Q: A tyrosine sits midway along a strand of this target, an acylphosphatase from Candidatus Altiarchaeales archaeon HGW-Altiarchaeales-1. How does the binder, a nanobody, meet it?

The target: MYKIKIKGIVQGVGFRPFIYRECVKRNLNGYVKNTGEGVEVVIDDDIENFTEILKGEIPPLARIESYEIFDLNETDKFNGFKILESSEGKGISFVPADAL

The starting nanobody: QVQLVESGGGPVEAGGSLRLSCAASGRTFSIAQMAWFRQAPGKEREFLSVLYFGSDSTSIADSVKGRFTMSRDPAKITVYLQMNGLKPEDTAVYYCAANDIIIRSTRPKASFYDDWGQGTQVTVSS

A: Its CDR3 loop pairs with that strand around target Tyr67 and reaches a neighboring helical stretch. All structures and outcomes here are computed predictions, and real binding may differ. Numbering runs sequentially along each chain, without an antibody scheme.

Q: The first step changes binder arginine 104 to phenylalanine and arginine 107 to histidine. Arg104 makes backbone hydrogen bonds with target Tyr67 and Ile69 and rests on Glu68. Arg107 forms a salt bridge with target Asp71 and a hydrogen bond with Asn73. Better binder, worse binder, or equivalent?

A: Equivalent, as predicted, so the start remains the working design. Phe104 keeps the same contacts, plausibly because backbone pairing needs no particular side chain. His107 has no steady partner.

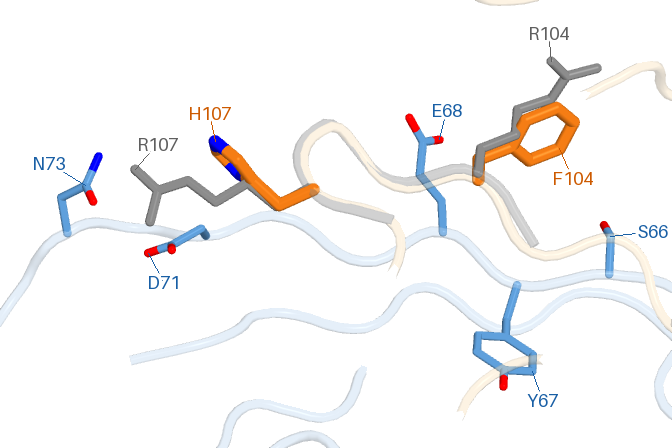
Arginine 104 to phenylalanine and arginine 107 to histidine near target Tyr67, Glu68 and Asp71, with old side chains gray, new ones orange and target residues blue. Throughout, dashed lines are the polar contacts of just the one model drawn; only those that persist from model to model count as bonds in the text.

Q: Binder Ile103 leans on target Tyr67. Quick check on isoleucine 103 to leucine: gain, loss, or wash?

A: A predicted wash, and it is not kept. The variant's pose is uncertain, so its contacts cannot explain the result.

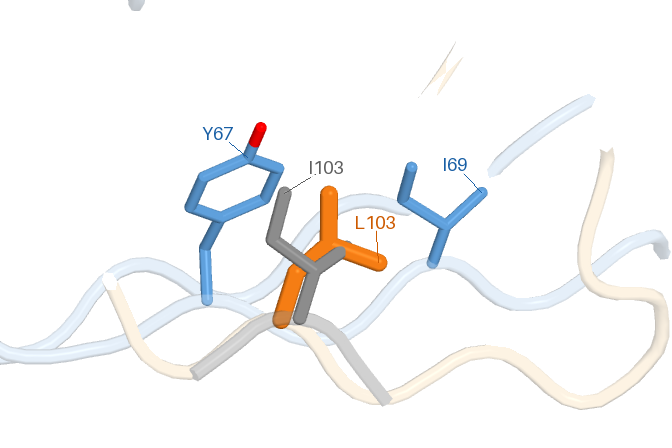
Isoleucine 103 to leucine, with target Tyr67 and Ile69.

Q: Binder Ser105 grazes target Ile69. Does serine 105 to alanine retain, exceed, or fall short of the working design's binding?

A: It exceeds it in the prediction and is kept. Ala105 still only grazes Ile69, but binder Thr106 now hydrogen-bonds to the backbone of target Ile69 and Asp71 and lies against Phe70. Alanine may help the loop settle along the strand.

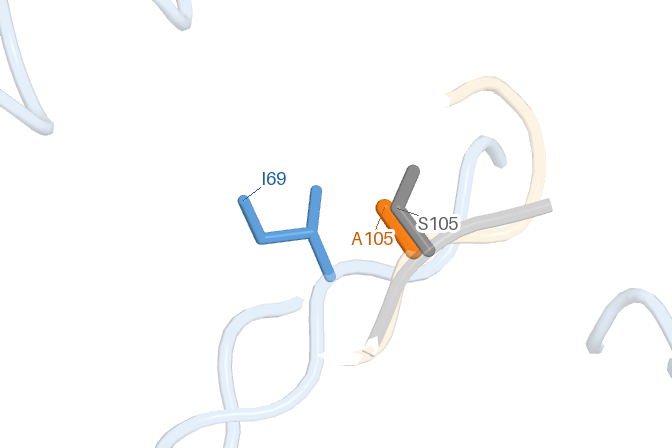
Serine 105 to alanine, with target Ile69.

Q: Next come threonine 106 to serine, at the residue holding those new contacts, and lysine 109 to arginine, where the lysine lies against target Ile47 and Glu48. Is binding unaffected?

A: No, it is expected to rise, and both edits stay. Ser106 only brushes target Ile69 and Asp71, while Arg109 keeps Ile47 and forms a salt bridge with Glu48. That charge pairing may help, though neither edit is isolated.

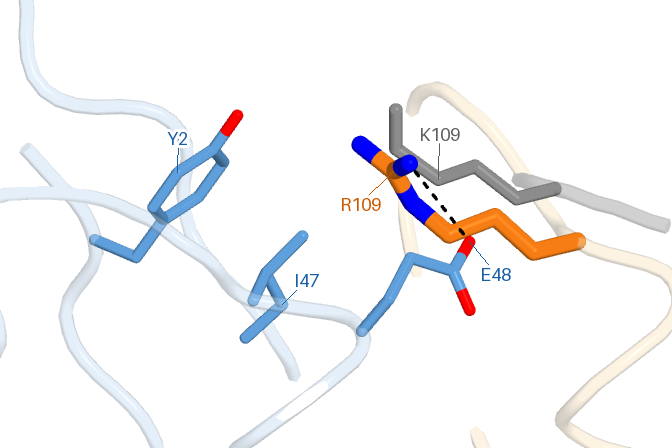
Lysine 109 to arginine, with target Tyr2, Ile47 and Glu48.

Q: Binder Ile103 touches target Tyr67, and binder Asp114 forms a salt bridge with target Lys55. Is the effect of isoleucine 103 to leucine with aspartate 114 to tyrosine positive, negative, or null?

A: Negative for predicted affinity, so both are dropped. Leu103 still meets Tyr67, but Tyr114 merely rests on Lys55. Binder Ser111 loses its hydrogen bond to target Glu48, although binder Ser106 gains bonds to the strand. Since leucine alone was neutral earlier, the missing salt bridge is the likelier cause.

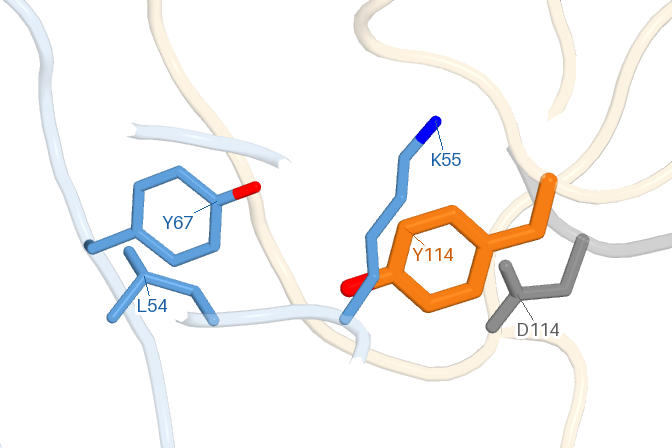
Aspartate 114 to tyrosine, with target Leu54, Lys55 and Tyr67.

Q: Binder Ala105 lightly touches target Ile69. Is alanine 105 to glycine neutral?

A: No, it is predicted to be highly detrimental, and alanine stays. Gly105 makes a backbone hydrogen bond to target Asp98, and binder Ser106 gains one to Ile69. Those gains do not explain the loss, but glycine's flexibility may make the loop costlier to order.

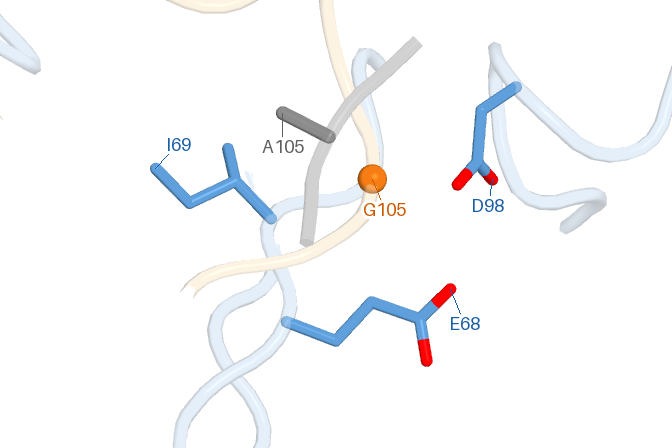
Alanine 105 to glycine, with the old binder laid onto the new pose beside target Glu68, Ile69 and Asp98.

Q: Evaluate isoleucine 103 to phenylalanine with serine 111 to tryptophan. Ile103 sits on target Tyr67, while Ser111 hydrogen-bonds to target Glu48 and, through its backbone, Lys55. Better, worse, or equivalent?

A: A far worse binder by prediction, and the pair is discarded. No reliable pose emerges. Either large ring could crowd the interface, and this step cannot separate them.

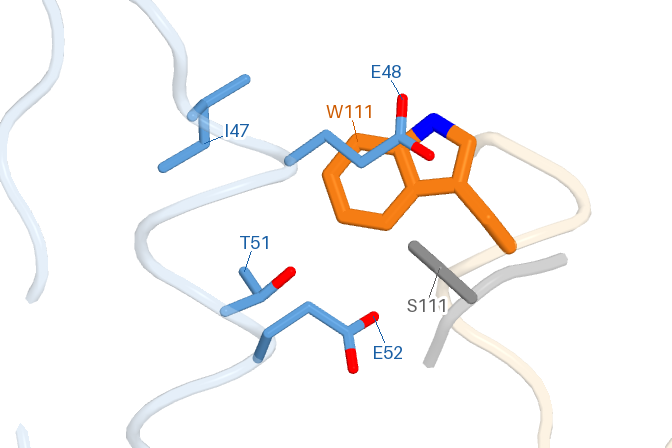
Serine 111 to tryptophan, with target Ile47, Glu48, Thr51 and Glu52.

Q: Binder Ala32, in CDR1, has no steady target contact. Alanine 32 to lysine: gain, loss, or wash?

A: A computed gain, which joins the working design. Lys32 has no steady partner either, so contacts leave this unexplained.

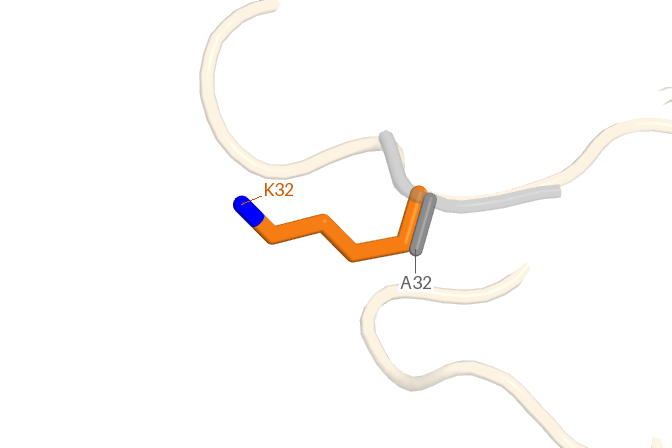
Alanine 32 to lysine, with no target residue close enough to draw.

Q: Back at binder Ile103, against target Tyr67, does isoleucine 103 to tyrosine retain, exceed, or fall short of current binding?

A: It falls far short in the prediction, so isoleucine stays. The binder cannot be placed with confidence. With leucine tolerated and both aromatic variants faring badly, this spot probably suits a moderate aliphatic side chain.

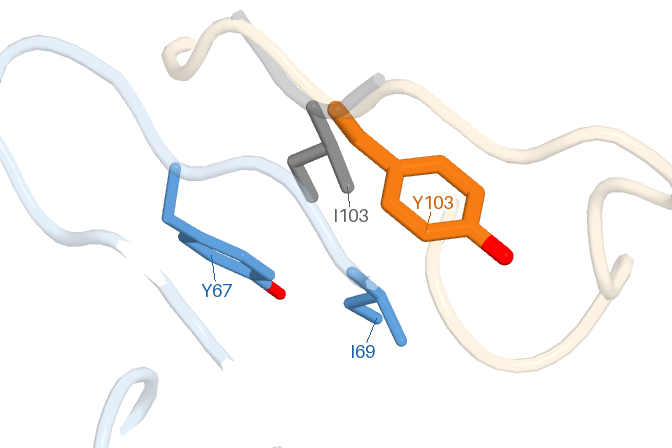
Isoleucine 103 to tyrosine, with the variant laid onto the earlier pose beside target Tyr67 and Ile69.

Q: Binder Asp114 pairs with the charge of target Lys55. Would aspartate 114 to tryptophan leave binding unaffected?

A: No, predicted binding drops sharply, and the edit is rejected. Trp114 lies on Lys55 without a salt bridge, and binder Ile102 loses a backbone bond to target Glu65. Binder Arg109 and Phe112 gain contacts with target Tyr2 and Thr51, respectively. As with tyrosine, a ring seems a poor substitute for the negative charge.

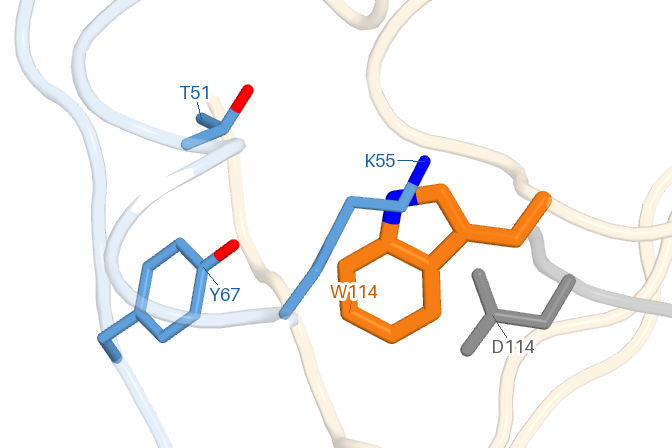
Aspartate 114 to tryptophan, with target Thr51, Lys55 and Tyr67.

Q: Take arginine 104 to tyrosine with arginine 107 to serine. Arg104 pairs with the target strand and touches Glu68, and Arg107 bridges to target Asp71. Positive, negative, or null?

A: Strongly negative in the computed result, so both arginines stay. Tyr104 keeps its contacts and Ser107 has no steady ones, while binder Arg109 and Phe112 again reach target Tyr2 and Thr51. Losing the salt bridge may matter, but the earlier histidine variant lost it without apparent cost, so that explanation is incomplete.

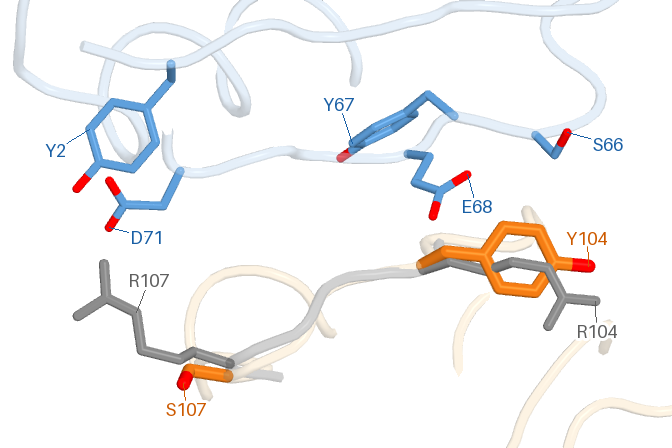
Arginine 104 to tyrosine and arginine 107 to serine, with target Tyr67, Glu68 and Asp71.

Q: Binder Phe29, in CDR1, has no steady contact, and binder Ser111 bonds to target Glu48 and Lys55. Is phenylalanine 29 to aspartate with serine 111 to phenylalanine neutral?

A: No, it is modelled as beneficial, and both carry forward. Asp29 finds no steady partner. Phe111 keeps the backbone bond to Lys55 and spreads over target Ile47, Glu48 and Thr51, while binder Arg109 loses its salt bridge. Covering the helix may repay the lost polar contacts, though Asp29 could contribute.

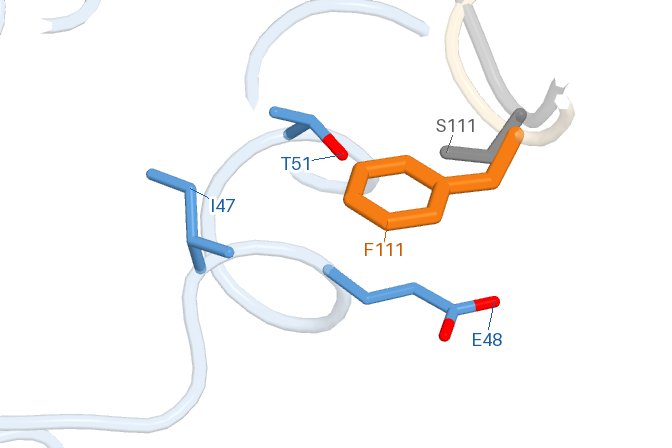
Serine 111 to phenylalanine, with target Ile47, Glu48 and Thr51.

Q: Binder Ile101 nestles against target Ile64 and Tyr67, and binder Ser106 skims target Ile69. With isoleucine 101 to arginine and serine 106 to isoleucine, is the binder better, worse, or equivalent?

A: Much worse, the prediction says, and neither is kept. The pose is unreliable. A long, charged side chain may suit that hydrophobic patch poorly, but Ile106 could also be responsible.

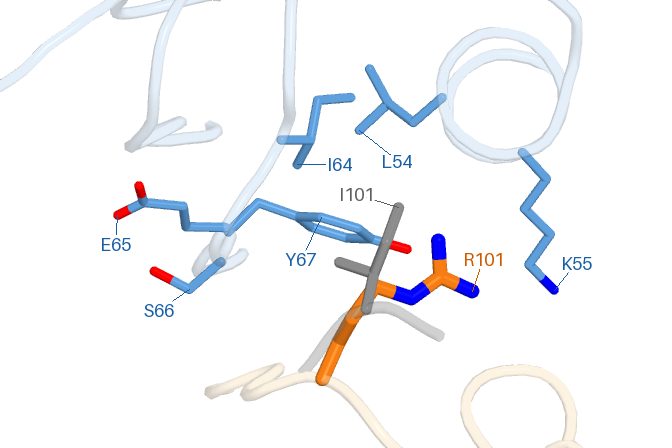
Isoleucine 101 to arginine, with target Lys55, Ile64 and Tyr67.

Q: This step combines glutamine 33 to isoleucine in CDR1, glycine 54 to serine in CDR2, and isoleucine 101 to valine. Only Ile101 has steady contacts, with target Ile64 and Tyr67. Gain, loss, or wash?

A: A predicted gain, and all three are adopted. Val101 meets target Ser66 and Tyr67, while the other two still lack steady contacts. Target Thr51 now touches binder Phe112 instead of Phe111. The smaller valine may fit more easily, but no single edit can take the credit.

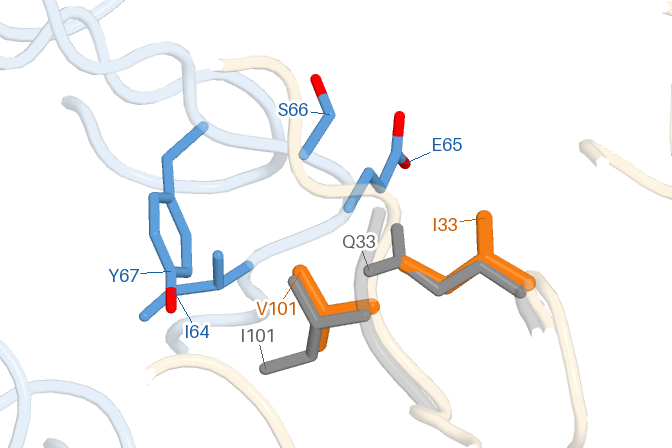
Isoleucine 101 to valine and glutamine 33 to isoleucine, with target Ile64, Ser66 and Tyr67.

Q: Binder Ile102 makes backbone bonds with target Glu65 and Tyr67 and rests on Ser66. Does isoleucine 102 to leucine retain, exceed, or fall short of current binding?

A: It is expected to fall short, so isoleucine remains. The contacts are unchanged. Isoleucine branches next to the backbone, which favors strand geometry and may explain the difference.

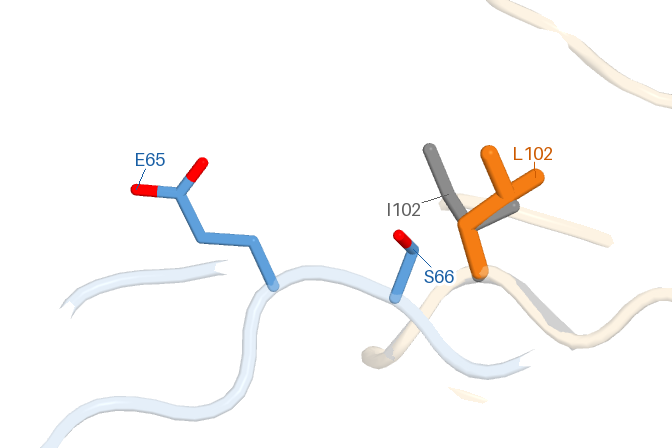
Isoleucine 102 to leucine, with target Glu65 and Ser66.

Q: Binder Arg104 pairs with target Tyr67 and Ile69 and touches Glu68, while binder Ala105 brushes Ile69. Would arginine 104 to tyrosine with alanine 105 to threonine leave binding unaffected?

A: Yes, essentially unaffected in the prediction, and the working design stands. Both residues keep the old contacts. Tyrosine appears tolerable at 104, which points toward Ser107 in the earlier loss, although the backgrounds differ.

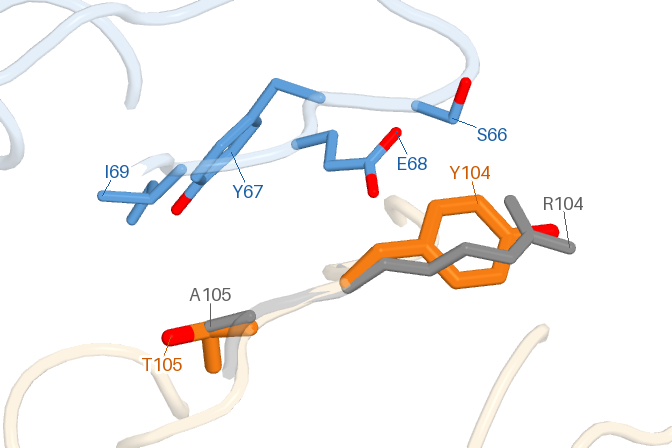
Arginine 104 to tyrosine and alanine 105 to threonine, with target Tyr67, Glu68 and Ile69.

Q: Which design comes out best overall?

A: The working design, predicted to bind far better than the start, with a confidently modelled interface. It carries binder Asp29, Lys32, Ile33, Ser54, Val101, Ala105, Ser106, Arg109 and Phe111.

Its sequence: QVQLVESGGGPVEAGGSLRLSCAASGRTDSIKIMAWFRQAPGKEREFLSVLYFSSDSTSIADSVKGRFTMSRDPAKITVYLQMNGLKPEDTAVYYCAANDVIIRASRPRAFFYDDWGQGTQVTVSS

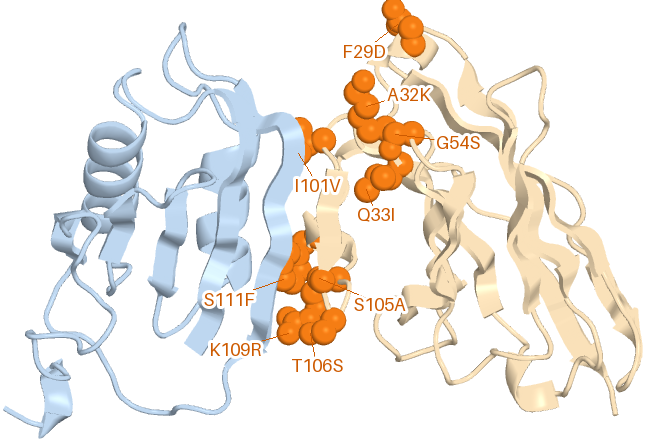
The final complex, with the target pale blue, the binder pale orange and side chains that differ from the start as orange spheres.

Q: What does this target want from a binder?

A: The predictions favor a CDR3 whose residues 102 and 104 pair backbone to backbone with target Glu65, Tyr67 and Ile69. On the binder, they favor modest aliphatic side chains at 101 and 103 against target Tyr67, isoleucine at 102, and alanine at 105, while 104 can accept a ring. Phenylalanines at 111 and 112 cover target Ile47, Glu48, Thr51 and Ile69. Aspartate at 114 complements target Lys55, and arginine at 107 pairs with target Asp71, though its importance is less certain.

They disfavor aromatic rings at 103 and 114, glycine at 105 and leucine at 102. Arginine at 101, isoleucine at 106, serine at 107 and tryptophan at 111 are also suspect, but each appears only alongside another edit.